# Nanobody mutations at the surface of ribosomal protein bS6

The target is bS6 from Nitrospirota, a protein of the bacterial small ribosomal subunit.

Target sequence: MNIYENVVILNASLPDEEINSSVSKITDIIINAGGEVIAAEMWGRRKLSYEIQKQNKGFYAMLIFKAPPPTVKKLEDFYKVLDSVIKYMVIKLDPKQVKHLEKPQTSEAEAAPPQTSETEPAPPQTGEAEPAPMEA

Starting nanobody (VHH), numbered sequentially rather than by an antibody scheme: EVQLVESGGGLVQPGGSLRLSCTTSTSLFRLLPMGWYRQAPGKQRELVASISIAGSTNYADSMKGRFTISRDNARNTVFLEMNNLTTEDTAVYYCNAEQRRSRRYAEDYWGQGTQVTVSS

In silico complex, binder last:
């Protein structure tokens, strides 16, 4: 079992439902190969640094997953034939990063709240909290 | 957009049990950390329990031992089993899904809530 970081860029012109379906299929490949997803970030629609397939925007998704090594080729073969995928990158994380995932860093493991989650962002009221600063 | 639908609330006597369910139509359910929150009249919304993508659970101190969060990725459903209920547990219970947009920011999605009333 190795740990991988997978960034995939999907066609931003697709409806969200189709984008989500593509990410779900990627997840299925990982799970069917005996892996599991550890973290997921949906970065959303962002400008590409250069035009790819007549697109200047892409939908970025990042998955961190644990899987047997053959999984990467299976994923990359899938990406090569799926029209919704503009670009992809799969990187094996080194042993230091693996150790970090197994054991949270020393100071904030158990005692700290896991995410700065959210004493505020879920106001029972209108939820007119500020838009995400990362929102593009 | 993530849409969440809670069910399973109702009226129960002290010492009783309820099982709350929360479903979503999104195909990304198994990539979402999930949680249950509650809000009693006149109080702020508070965390009850959360469950990570990998299935790790977290509970507010007052809920430990009485409440259990679990998820069924095949059914796109998260559950809250509530046992030994008291009148202090009377509240609207909200399902939460967290969609991370970067390392520092996540969006929260909320259901409409389901009422739990504990009364003798």

The site spans a target helix (N20 to I31) and the adjoining strand (V37 to M42). Initially, binder S27, L28 and R30 of CDR1 meet the helix, while L31, I53 of CDR2, and Q99, R100 and R101 of CDR3 meet the strand.

All structures, and all judgments of whether binding rises, falls or holds, are computed rather than measured. Each design mutates the template, the best binder so far, and is compared with it.

## 1. L28N/R101G

L28N/R101G is a far poorer predicted binder, with no reliable pose. In the template, binder L28 rests against target N20 and V23, and R101 hydrogen-bonds to the M42 backbone. Asparagine makes a hydrophobic contact polar and glycine removes a side chain, but their effects cannot be separated.

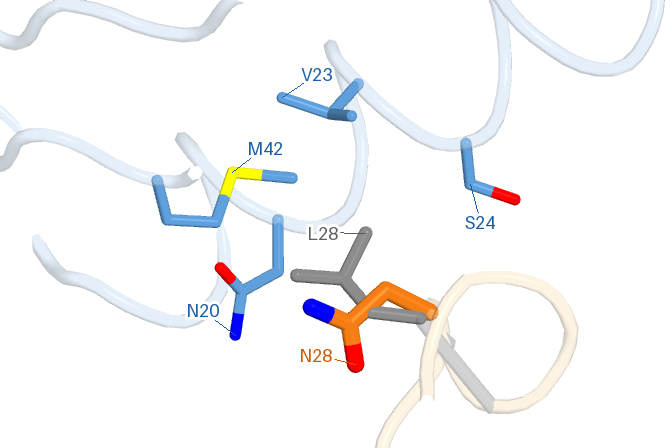
L28N, overlaid on the template pose near target N20, V23, S24 and M42, with the old side chain gray, the new one orange and target residues blue. In every panel, a dashed line is a polar contact in that particular model; the text counts only contacts that most of the models share.

## 2. Y105N

Y105N leaves predicted binding about the same. Neither side chain at this CDR3 position holds a lasting target contact, so the ring appears dispensable here. The template is unchanged.

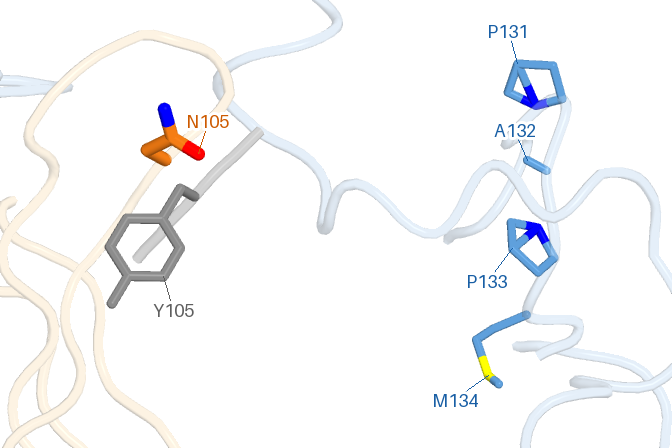
Y105N with target P131, A132, P133 and M134.

## 3. R100I

R100I greatly underperforms in silico. Binder R100 lies against target E41 and pairs backbone to backbone with M42, whereas the mutant cannot be placed reliably. Isoleucine could form the same backbone bond, which suggests that arginine's reach or charge matters beside the acidic E41.

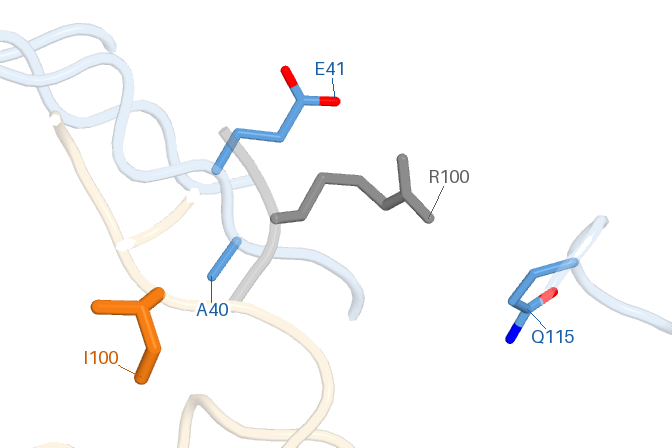
R100I, overlaid on the template pose, with target A40, E41 and Q115.

## 4. D108Y

D108Y is predicted to strengthen binding and becomes the template. Neither residue at this CDR3 position contacts the target persistently, but the pose shifts and binder S52 and N58 now meet P104 in the target's C-terminal tail. The benefit seems indirect, perhaps from removing a negative charge near that glutamate-rich tail.

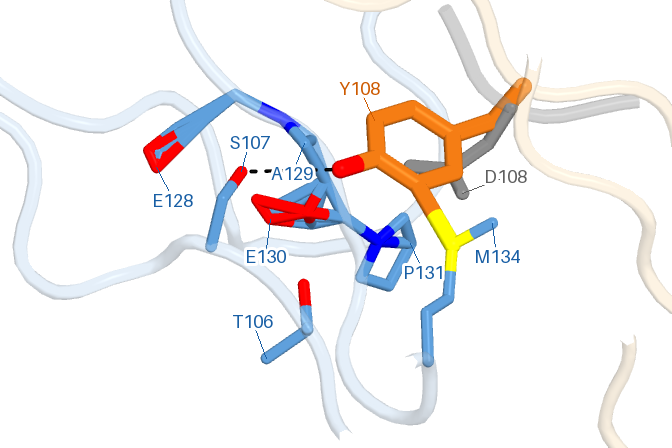
D108Y, with the old binder overlaid on the new pose, near target T106, S107 and E128 to P131.

## 5. R100L

R100L is computed to be strongly unfavorable. No dependable pose remains to preserve the contacts of binder R100 with target E41 and M42. Leucine, unlike isoleucine, is not β-branched, so their common lack of length and charge is the likelier cause.

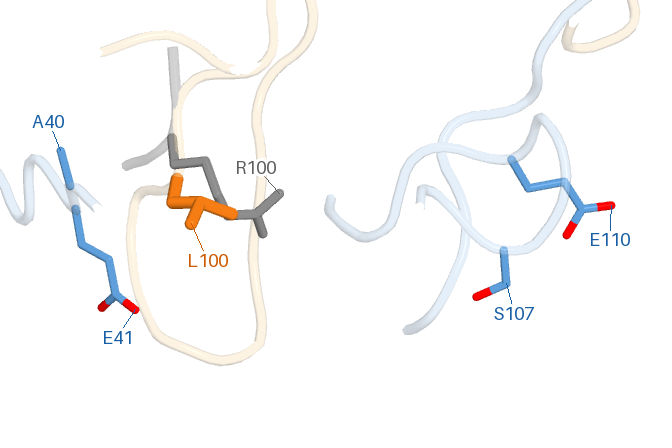
R100L with target A40, E41, S107 and E110.

## 6. R103V

R103V is predicted to weaken binding sharply. In CDR3, R103 makes a hydrogen bond involving backbone with target E41, which valine only grazes. Binder R30 also loses its bonds to target S24, and I53 leaves target I38. A short, branched residue may disturb how the loop seats on the strand.

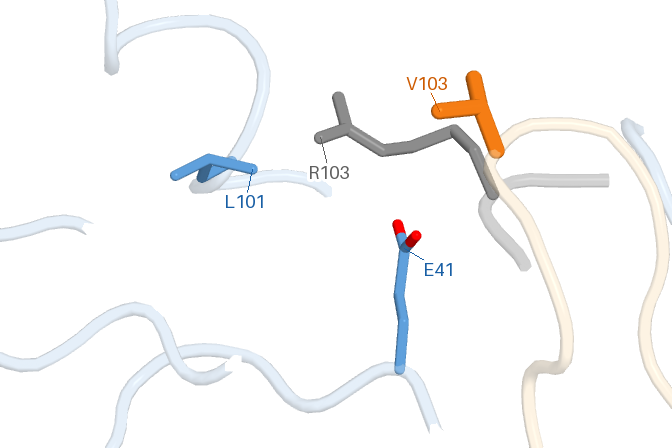
R103V with target E41 and L101.

## 7. G35R/Y108F

G35R/Y108F performs on a par with the template in silico and is not retained. Neither original residue has a stable contact; binder R35, in CDR1, now reaches target A109, and F108 brushes E110, Q115 and T119. These gains may be offset as binder R30 loses target S24 and binder S52 loses P104.

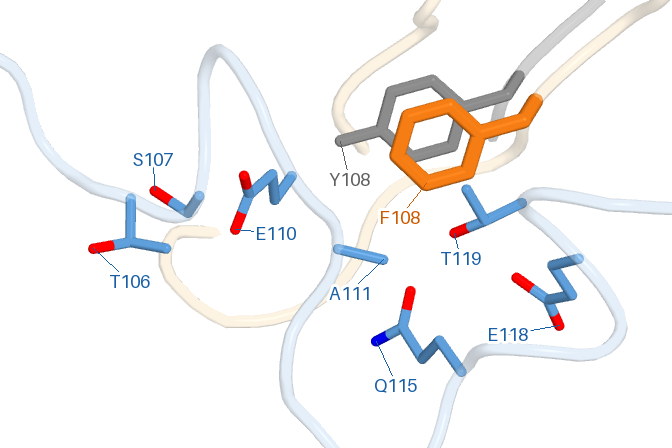
Y108F with target T106, S107, E110, A111, Q115, E118 and T119.

## 8. P33F

P33F is a poorer predicted binder. Where the CDR1 proline has no consistent contact, phenylalanine lies on target Q105 and T106, and binder W110 gains target P114. However, binder R30 and N58 part from target S24 and P104, respectively. The bulky ring may gain its contacts by displacing the binder.

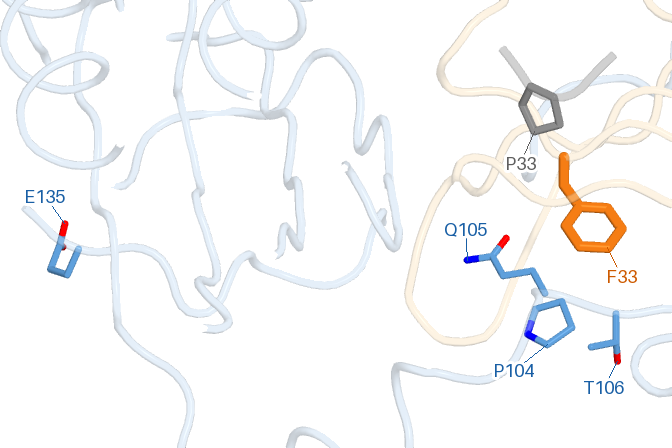
P33F with target P104, Q105, T106 and E135.

## 9. R101L

R101L underperforms in silico. Leucine replaces the hydrogen bond from binder R101 to the target M42 backbone with nonpolar contact on that residue. Binder S52 and N58 lose target P104, and R30 loses the S24 backbone, so the cost may lie in the shifted pose.

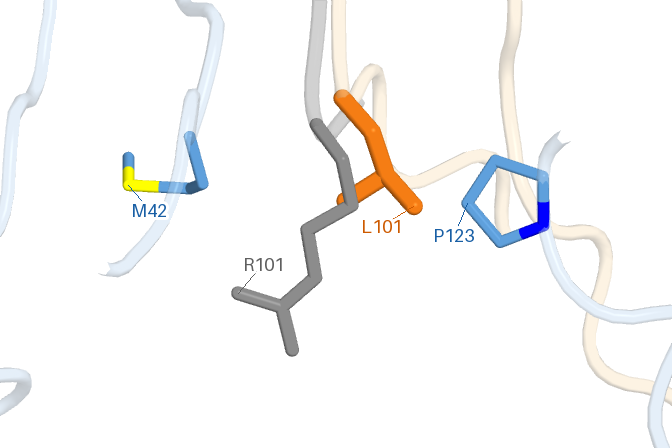
R101L with target M42 and P123.

## 10. P33R

P33R is computed to be roughly neutral and is not kept. Like proline, arginine finds no lasting partner, and its flexibility may make it easier to accommodate than phenylalanine. Binder R30 and S52 again lose target S24 and P104, so those losses alone cannot explain the poorer designs.

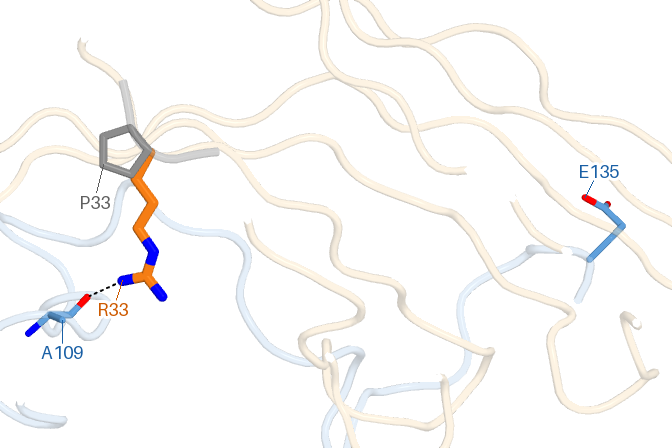
P33R with target A109 and E135.

## 11. I53A

I53A is a much poorer predicted binder. Binder I53 covers target V37, I38 and A39, while alanine keeps no regular contact, and the interactions with target S24 and P104 also diminish. A methyl group is probably too small for this hydrophobic stretch of strand.

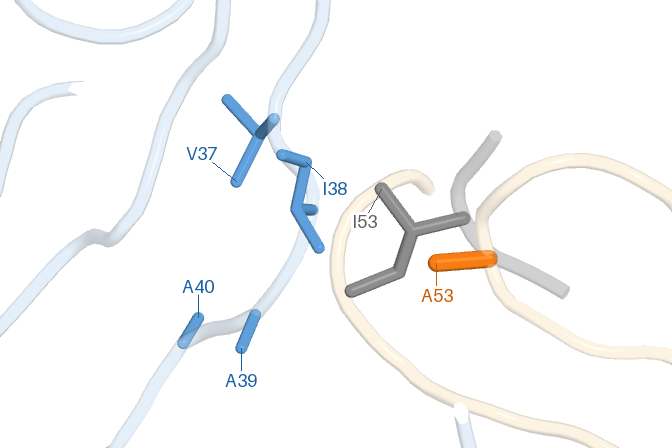
I53A with target V37, I38, A39 and A40.

## 12. S102A

S102A has little effect on predicted binding, and the template stands. Both residues at this CDR3 position only skim target E41 and W43, suggesting that the hydroxyl contributes little. A new contact between binder Y108 and target A111 brings no evident benefit.

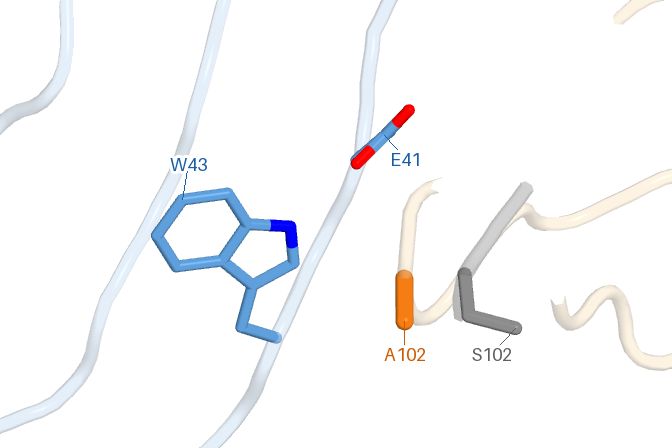
S102A with target E41 and W43.

## 13. R30S

R30S is predicted to weaken binding severely, leaving no credible pose. Binder R30 hydrogen-bonds to target S24, lies along T27 and I31, and forms a salt bridge with D28. Serine has neither the length nor the charge for this combination, which probably anchors CDR1 to the helix.

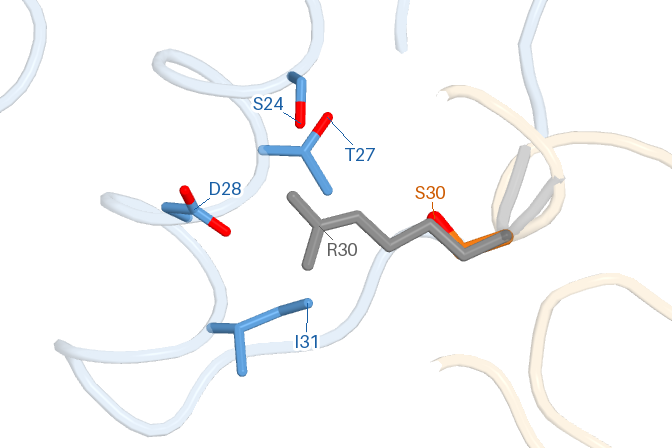
R30S, overlaid on the template pose, with target S24, T27, D28 and I31.

## 14. Y105R/Y108D

Y105R/Y108D is computed to be unfavorable. The pose changes, and the contact that binder Y105 makes with target P123 in this template disappears; neither new residue settles on the target. Restoring aspartate reverses an earlier gain and may contribute, although the mutations are not separated here.

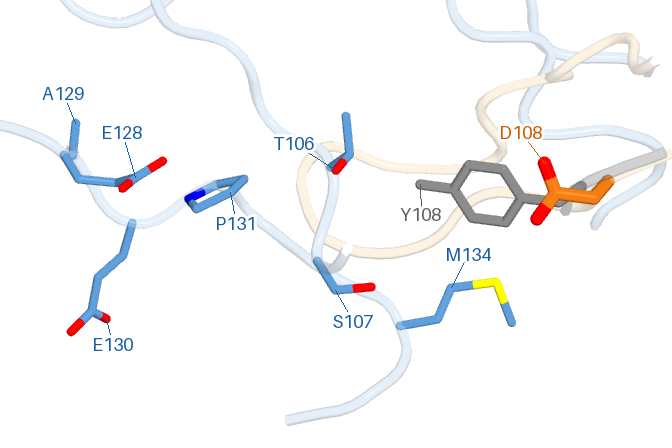
Y108D with target T106, S107, E128 to P131 and M134.

## 15. A106L

A106L underperforms markedly in silico. Neither residue at this CDR3 position engages the target consistently, so direct contacts do not explain the result. Binder R103 gains target L101, but S52 and N58 lose P104 and I53 loses I38. The extra bulk may reshape the loop.

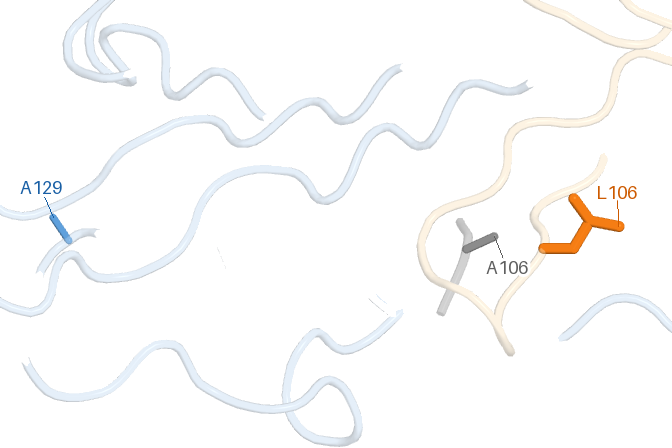
A106L with target A129.

## 16. S27I/R101M

S27I/R101M outperforms the template in silico and replaces it. Binder S27 only grazes the helix in the outgoing template, whereas I27 sits against target N20, S21 and S24. M101 gives up the hydrogen bond to target M42 and lightly touches M42 and W43. In the shifted pose, binder Y37 hydrogen-bonds to target Q105 and contacts E110, and S50 meets Q105. Fuller helix coverage is a plausible cause, but neither mutation is tested alone.

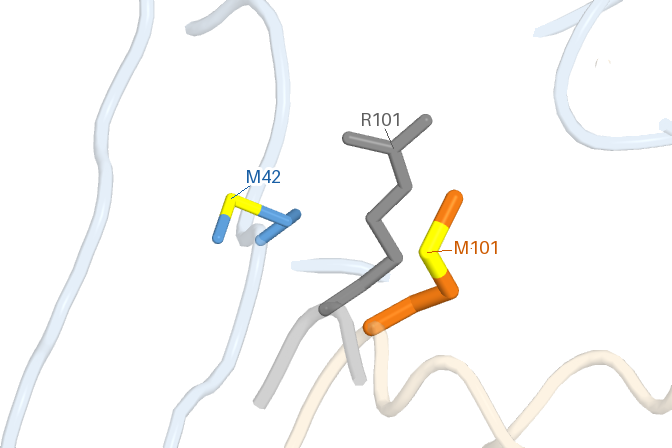
R101M with target M42.

## 17. Y108H

Y108H leaves predicted binding essentially level and is not adopted. Binder Y108 now rests on target A109 and A112, contacts that histidine does not maintain, and Y37 loses target E110. A new salt bridge between binder R100 and target E110 may compensate.

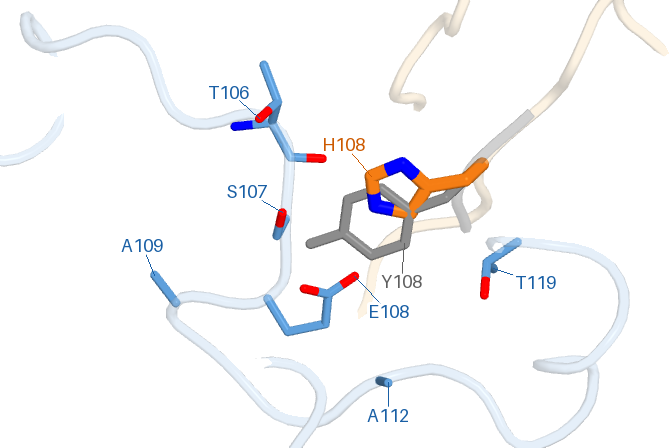
Y108H with target T106, S107, E108, A109, A112 and T119.

## The best design and what the target favors

The best design, S27I/R101M/D108Y, is a far better predicted binder than the starting nanobody, although its modelled interface is only moderately confident.

Sequence: EVQLVESGGGLVQPGGSLRLSCTTSTILFRLLPMGWYRQAPGKQRELVASISIAGSTNYADSMKGRFTISRDNARNTVFLEMNNLTTEDTAVYYCNAEQRMSRRYAEYYWGQGTQVTVSS

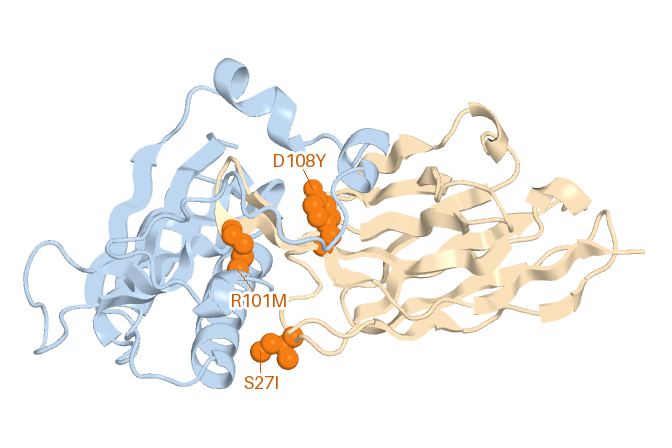
The final complex, with the target pale blue, the binder pale orange and side chains that differ from the start as orange spheres.

On the target helix, the predictions favor a long, positive residue at binder position 30, facing D28, beside hydrophobic I27 and L28, although these last were changed only in pairs. On the strand, they favor a sizeable hydrophobe at binder 53 over target V37 to A39, and arginines at 100 and 103 near E41. Binder L31, never varied, covers target V37, A40 and L63. Position 101 need not be basic: methionine succeeds alongside I27, though leucine alone is unfavorable.

The target's tail supplies further contacts, with P104 and Q105 meeting binder Y37, S50, S52, S56 and N58, but tail contacts vary between poses and are less certain. Binder 108 favors tyrosine over aspartate and appears to tolerate other aromatic rings.

The predictions disfavor shortening binder R30 or I53, placing aliphatic residues at 100 or valine at 103, and introducing phenylalanine at 33 or leucine at 106. A new local contact is not enough unless the rest of the interface accommodates it.